The target is 3-oxoacyl-ACP synthase from Bacteroidia.

Target sequence: METVRYLSIKDNAVLCDGKEVLYLPGEDFPSFAKTLYKESGAEYPKFYKMSDMCKLGFLAAEFLLKDLDEVKVADPDQKALVLGCRASSLHADIEYSRTMNDIPSPALFVYTLANIVSGEIAIRHCFRGEELMLVQDGPESREHENYLKVLMAEGKTKFCISGFVDYDENGKYIAELSLIKKK

Starting minibinder: GLSKDEYQIIIIVASPGGHLTPERTKERRERAPRLLELLIRAQGNDPAEAEYEANDFQVTATFRRR

Nothing here is measured in the lab: a model predicts every structure, and its rating of the interface decides every outcome.

Consider Q43E. Relative to the starting design, our first reference, the predicted affinity is neither raised nor lowered. Q43, on the binder's first helix, lies against target E143 and Y147 and hydrogen-bonds to the E143 backbone. Glutamate trades that bond for one to target N146 and a salt bridge to R142, but it also puts a negative charge beside E143. The gains and costs may simply cancel, and the glutamine stays.

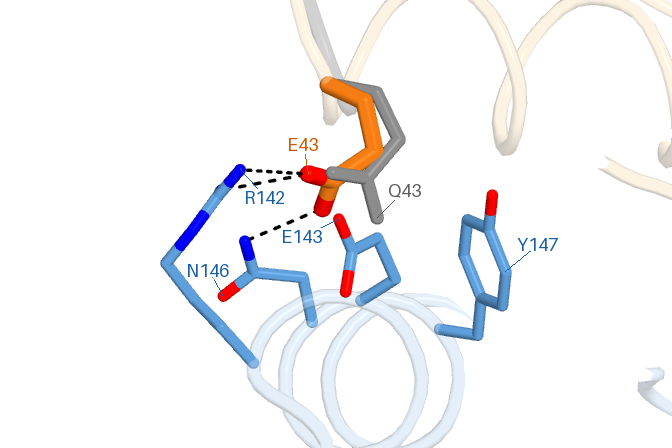
Q43E near target R142, E143, N146 and Y147, with the old side chain gray, the new one orange and target residues blue. Here and below, any dashes link polar atoms that lie close in one sampled model; only those that persist from model to model count as bonds in the text.

The pair I9V/R31M seems, in the prediction, to hurt binding badly. In the reference, I9 on the binder's first strand rests against target L134 and Y147, while R31 on the helix pairs with target E130. The mutant cannot be placed reliably on the target, so we have no new contacts to read. A smaller hydrophobic group and a missing salt bridge could each be responsible, and neither change is kept.

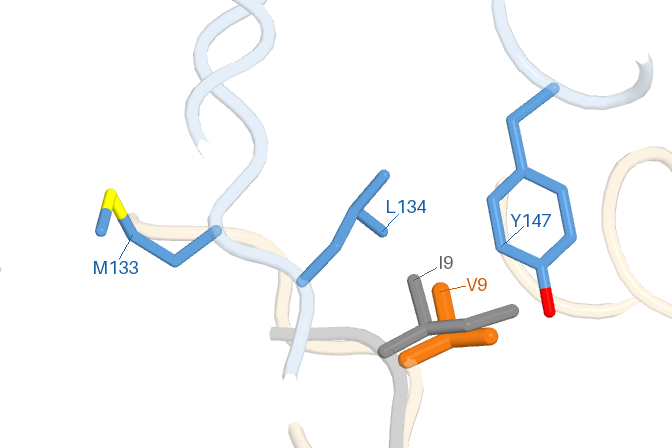
I9V, with the mutant overlaid on the reference pose, near target M133, L134 and Y147.

Note that Q8K/I12R is expected to leave the strength of the complex about unchanged. K8 still touches target V135 but lacks the backbone hydrogen bond that Q8 makes there. R12 preserves isoleucine's packing against target N115 and E131 and its backbone pairing with E131, adding a salt bridge to E131 and a bond to the N115 backbone. Arginine's long aliphatic stem may stand in for isoleucine, but the pair brings no net benefit and the reference stands.

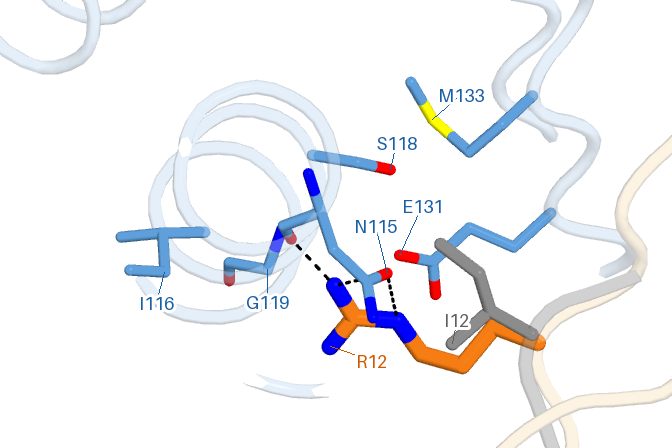
I12R among target N115, S118, E131 and M133.

There is reason to expect that I12H/L38Y/Q43M makes binding much weaker. All three original residues touch the target: I12 at N115 and E131, L38 at E154, and Q43 at E143 and Y147. The mutant has no trustworthy bound arrangement. The new rings may fit poorly, and methionine cannot donate glutamine's hydrogen bond, but these effects cannot be separated. The set is dropped.

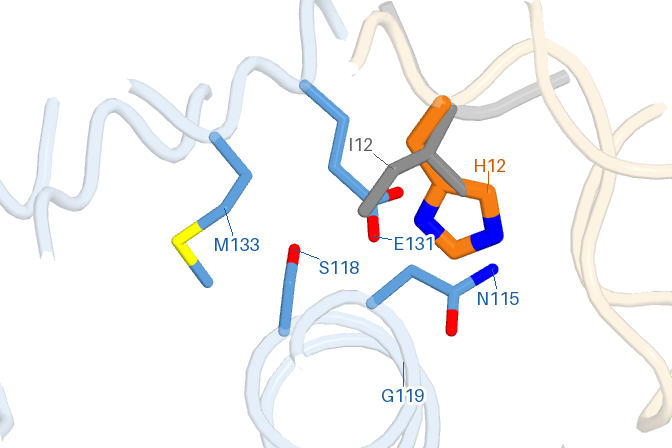
I12H beside target N115, S118, G119, E131 and M133.

Set A14S/R65K against the reference, and the predicted advantage in binding goes to the mutant. Both positions are in binder loops. Residue 14 has no consistent target contact as alanine or serine, and lysine at 65 loses arginine's faint touch on target D137. Elsewhere, binder R28 gains packing against target E131, but the contacts offer no clear explanation. Both changes enter the reference.

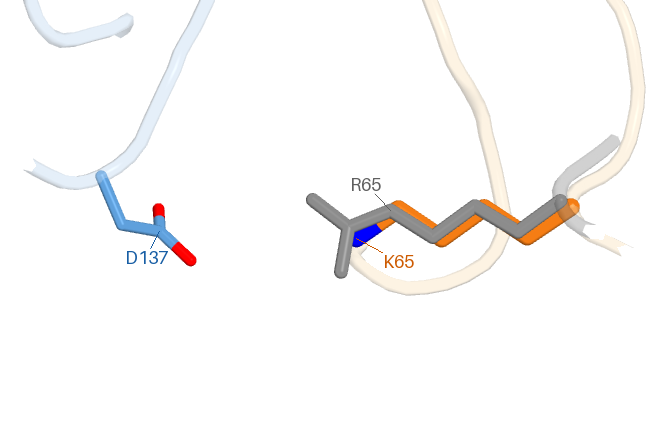
R65K and target D137.

As modelled, Y7K/R31H/Q58I seems to hurt binding. Lysine at strand position 7 gives up tyrosine's packing and hydrogen bond with target E143, and H31 makes a hydrogen bond to target E130 in place of the salt bridge. On the third strand, Q58 only grazes target N115, whereas isoleucine settles against L108, Y111 and T112. The binder shifts, its I10 taking over target L134 and Y147 from I9, and its L2 leaving target V135. The new contacts apparently fail to pay for the old ones, and the mutant is set aside.

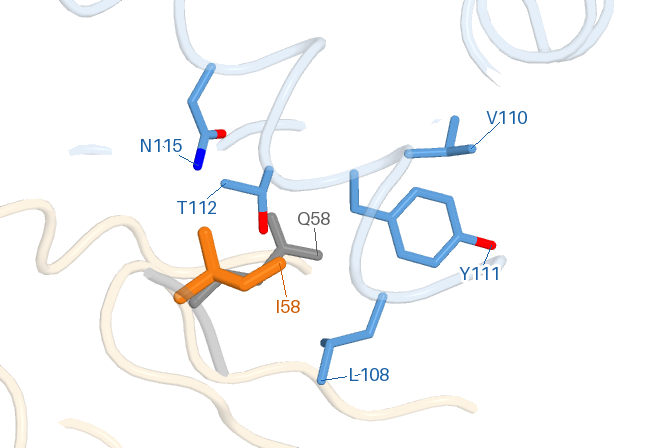
Q58I with target L108, V110, Y111, T112 and N115.

Q8R/I11V/T25V is expected to strengthen the complex. In the current reference, Q8 only brushes target M133, L134 and V135, while arginine lies properly against V135. V11 keeps isoleucine's contact with target L132, and helix position 25 has no stable contact before or after. Better packing at position 8 is a plausible contributor, though no change is tested alone. All three are carried forward.

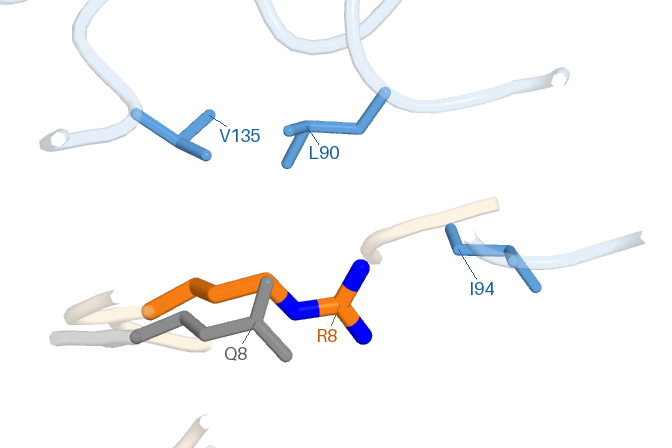
Q8R near target L90, I94 and V135.

There is reason to expect that L38K weakens binding greatly. Leucine at this helix position leans on target E154. Lysine instead forms a salt bridge with target E130 and lies across Y147 and V150, with the binder docked differently. A charge probably suits this partly hydrophobic surface poorly, and a new salt bridge is no bargain if it comes with rearranging the interface. Leucine stays.

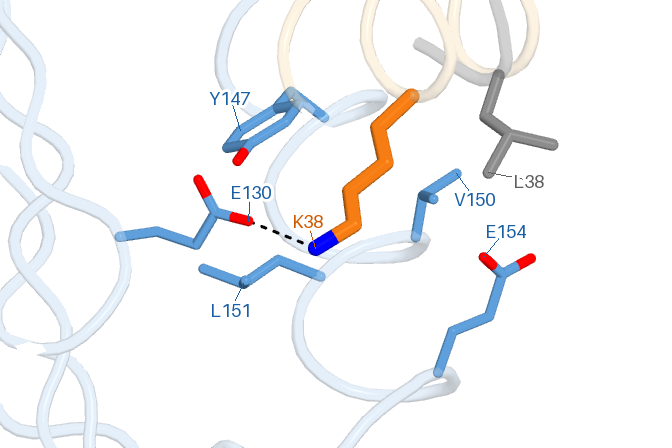
L38K with target E130, Y147, V150, L151 and E154.

Now consider L38K/F57L. Relative to the reference, computed affinity is lowered. K38 again finds target E130, Y147 and V150 in an altered binding mode, while leucine at loop position 57 loses phenylalanine's contact with target Y111. The penalty is smaller than for L38K alone, for reasons the contacts do not reveal. Neither change is retained.

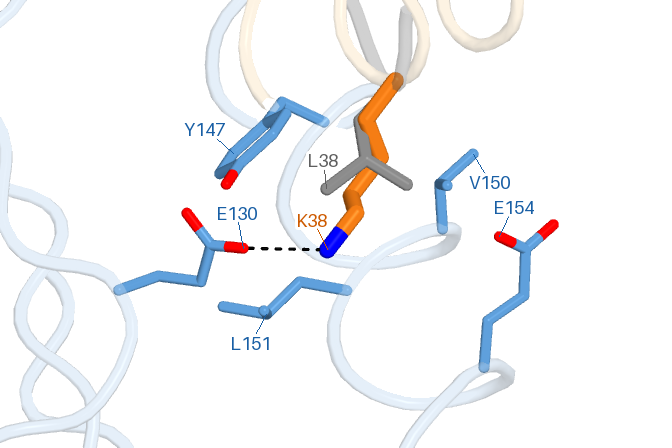
L38K, with the reference binder overlaid on the mutant's pose, near target E130, Y147, V150 and E154.

E30A versus the reference is a tie in predicted binding. Neither glutamate nor alanine at this helix position holds a contact with the target, so trimming the side chain presumably costs the interface nothing. The reference keeps E30.

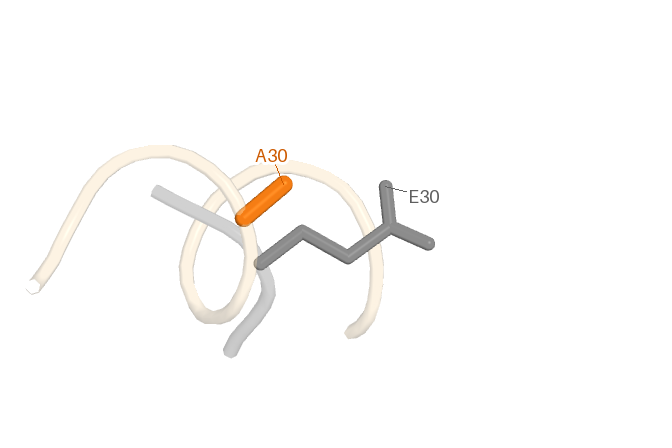
E30A, with no target residue close enough to be drawn.

V11M/I12S/F57M appears to hurt modelled binding. M11 still meets target L132. S12 retains the backbone pairing and packing with target E131 but loses isoleucine's contacts with N115 and M133, and M57 lets go of target Y111. Lost packing at 12, 57 or both is the likely cost, which suggests that strand pairing needs support from side chains. The reference is unchanged.

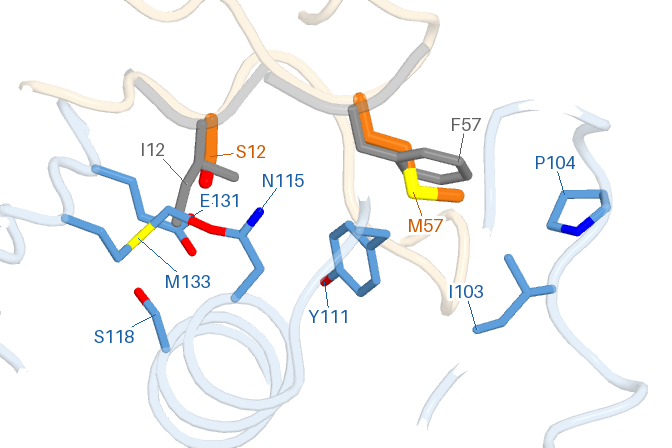
I12S/F57M with target Y111, N115, E131 and M133.

Note that N45S is expected to make the complex stronger. This loop residue has no lasting target contact in either form. Along the preceding helix, however, binder L38 gains packing against target V150, and binder A42 and Q43 against target N146, although binder Y7 loses its hydrogen bond to target E143. Serine may act indirectly, letting the end of the helix seat more closely. This mutant becomes the reference.

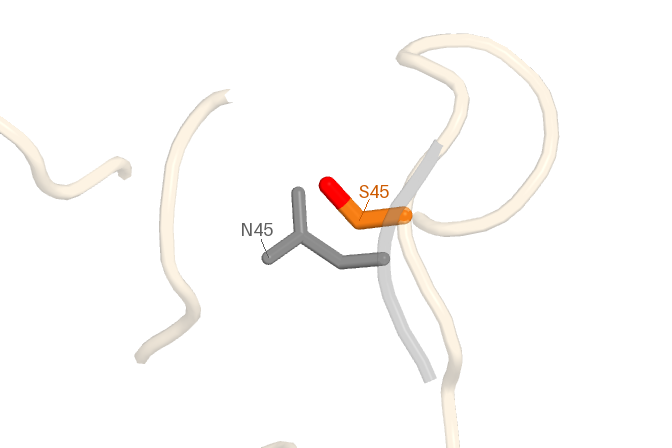
N45S, with no target residue near enough to show.

There are grounds to expect that G17W/F63Y makes binding weaker. Loop residue G17 scarcely reaches target I123, whereas tryptophan spreads over Y111, I116, G119, E120 and I123. On the third strand, Y63 turns a marginal contact with target Y147 into a hydrogen bond. Yet binder L38 leaves target V150, and target N146 loses its packing with A42 and its hydrogen bond with Q43. Loosening the helix may outweigh the added contacts, and the pair is discarded.

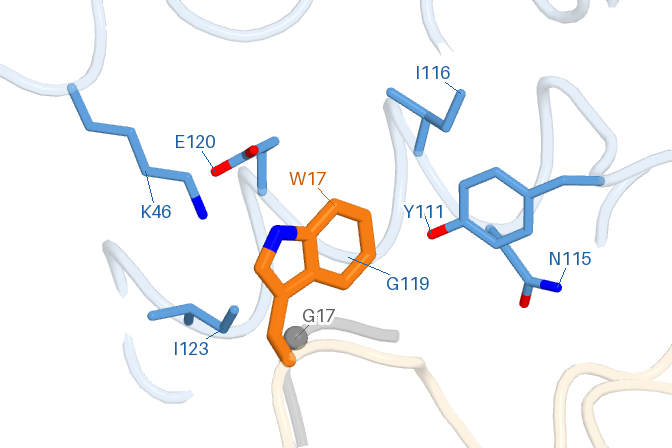
G17W among target Y111, I116, G119, E120 and I123.

Compare I12T/Q58D with the reference, and predicted binding favors the reference by a wide margin. T12 keeps the backbone pairing with target E131 but exchanges packing against N115 and M133 for a hydrogen bond to N115. D58 also bonds to target N115, which glutamine hardly touches. The binder's helix again loses contacts with target V150 and N146. The new polar bonds seem poor compensation, though neither change can be blamed alone, and neither is kept.

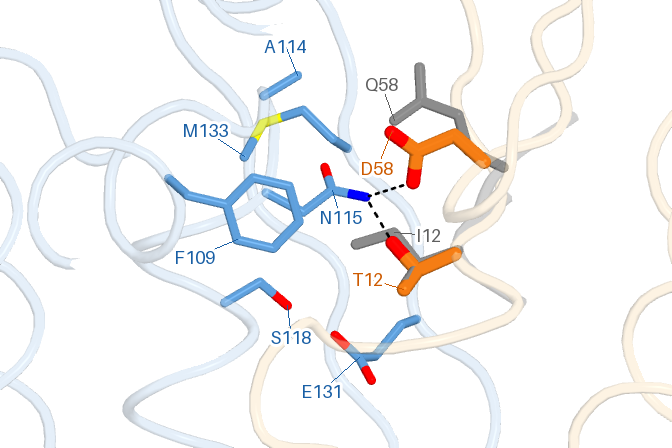
I12T/Q58D with target F109, N115, E131 and M133.

Consider P16R/E27L/Q58D. Predicted affinity falls far below that of the reference. Loop residue P16 rests on target Y111, whereas R16 contacts D93 and Y96. Helix position 27, previously without a partner, meets target L113 as leucine, and D58 moves from the vicinity of target N115 to bond with S97 and N101. These contacts belong to a different, apparently less favorable docking, and we cannot tell which change drives it. None is adopted.

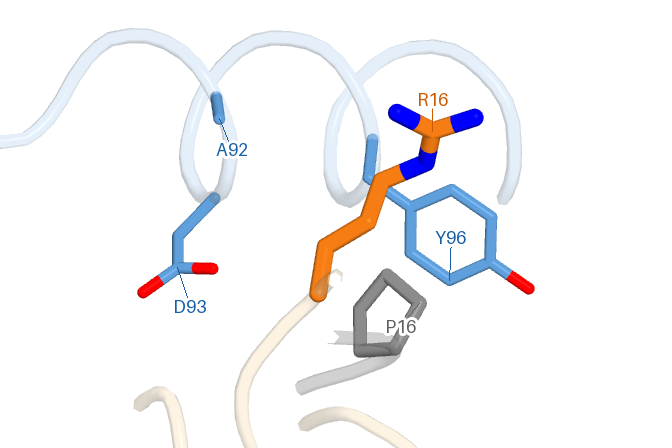
P16R, with the reference binder overlaid on the mutant's pose, near target A92, D93 and Y96.

The best design overall therefore carries Q8R/I11V/A14S/T25V/N45S/R65K. It is predicted to bind far better than the start, and its interface is modelled with confidence.

Final sequence: GLSKDEYRIIVIVSSPGGHLTPERVKERRERAPRLLELLIRAQGSDPAEAEYEANDFQVTATFRKR

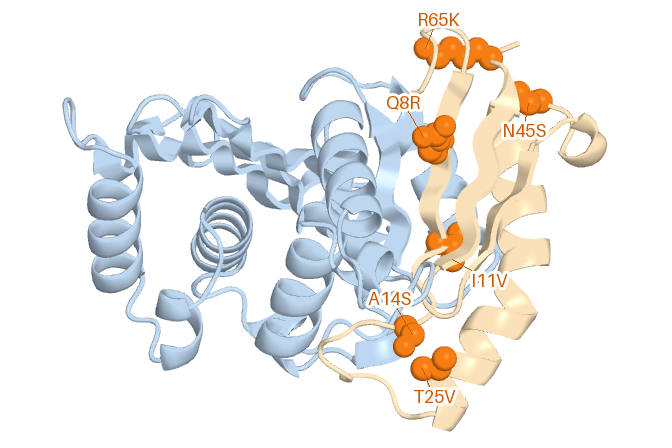
The whole final complex, with the target pale blue, the binder pale orange and side chains that differ from the start as orange spheres.

What the predictions favor against this target is a binder strand paired with target residues 131 to 135 through the backbones of R8, I10 and I12, with largely hydrophobic side chains. Binder I9 covers target L134 and Y147, I10 meets L90 and M133, and valine suffices at 11 against L132. Position 12 seems to need packing against target N115: isoleucine and arginine supply it, while mutants with serine, threonine or histidine fare worse, always alongside other changes.

The binder's helix supplies both charge and grease. Its R24, R28 and R31 pair with target D77, E131 and E130, respectively. Its L38 and L39 provide aliphatic packing around target V150, and A42 and Q43 hold target N146, apparently helped by serine at 45. In the loops, the favored design keeps P16 and aromatic F57 by target Y111 and V110, and H19 against target A122 and I123. The clearest thing to avoid is lysine at 38. More broadly, the predictions disfavor sets of changes that remove R31, or that gain new contacts while shifting the strand or loosening the helix.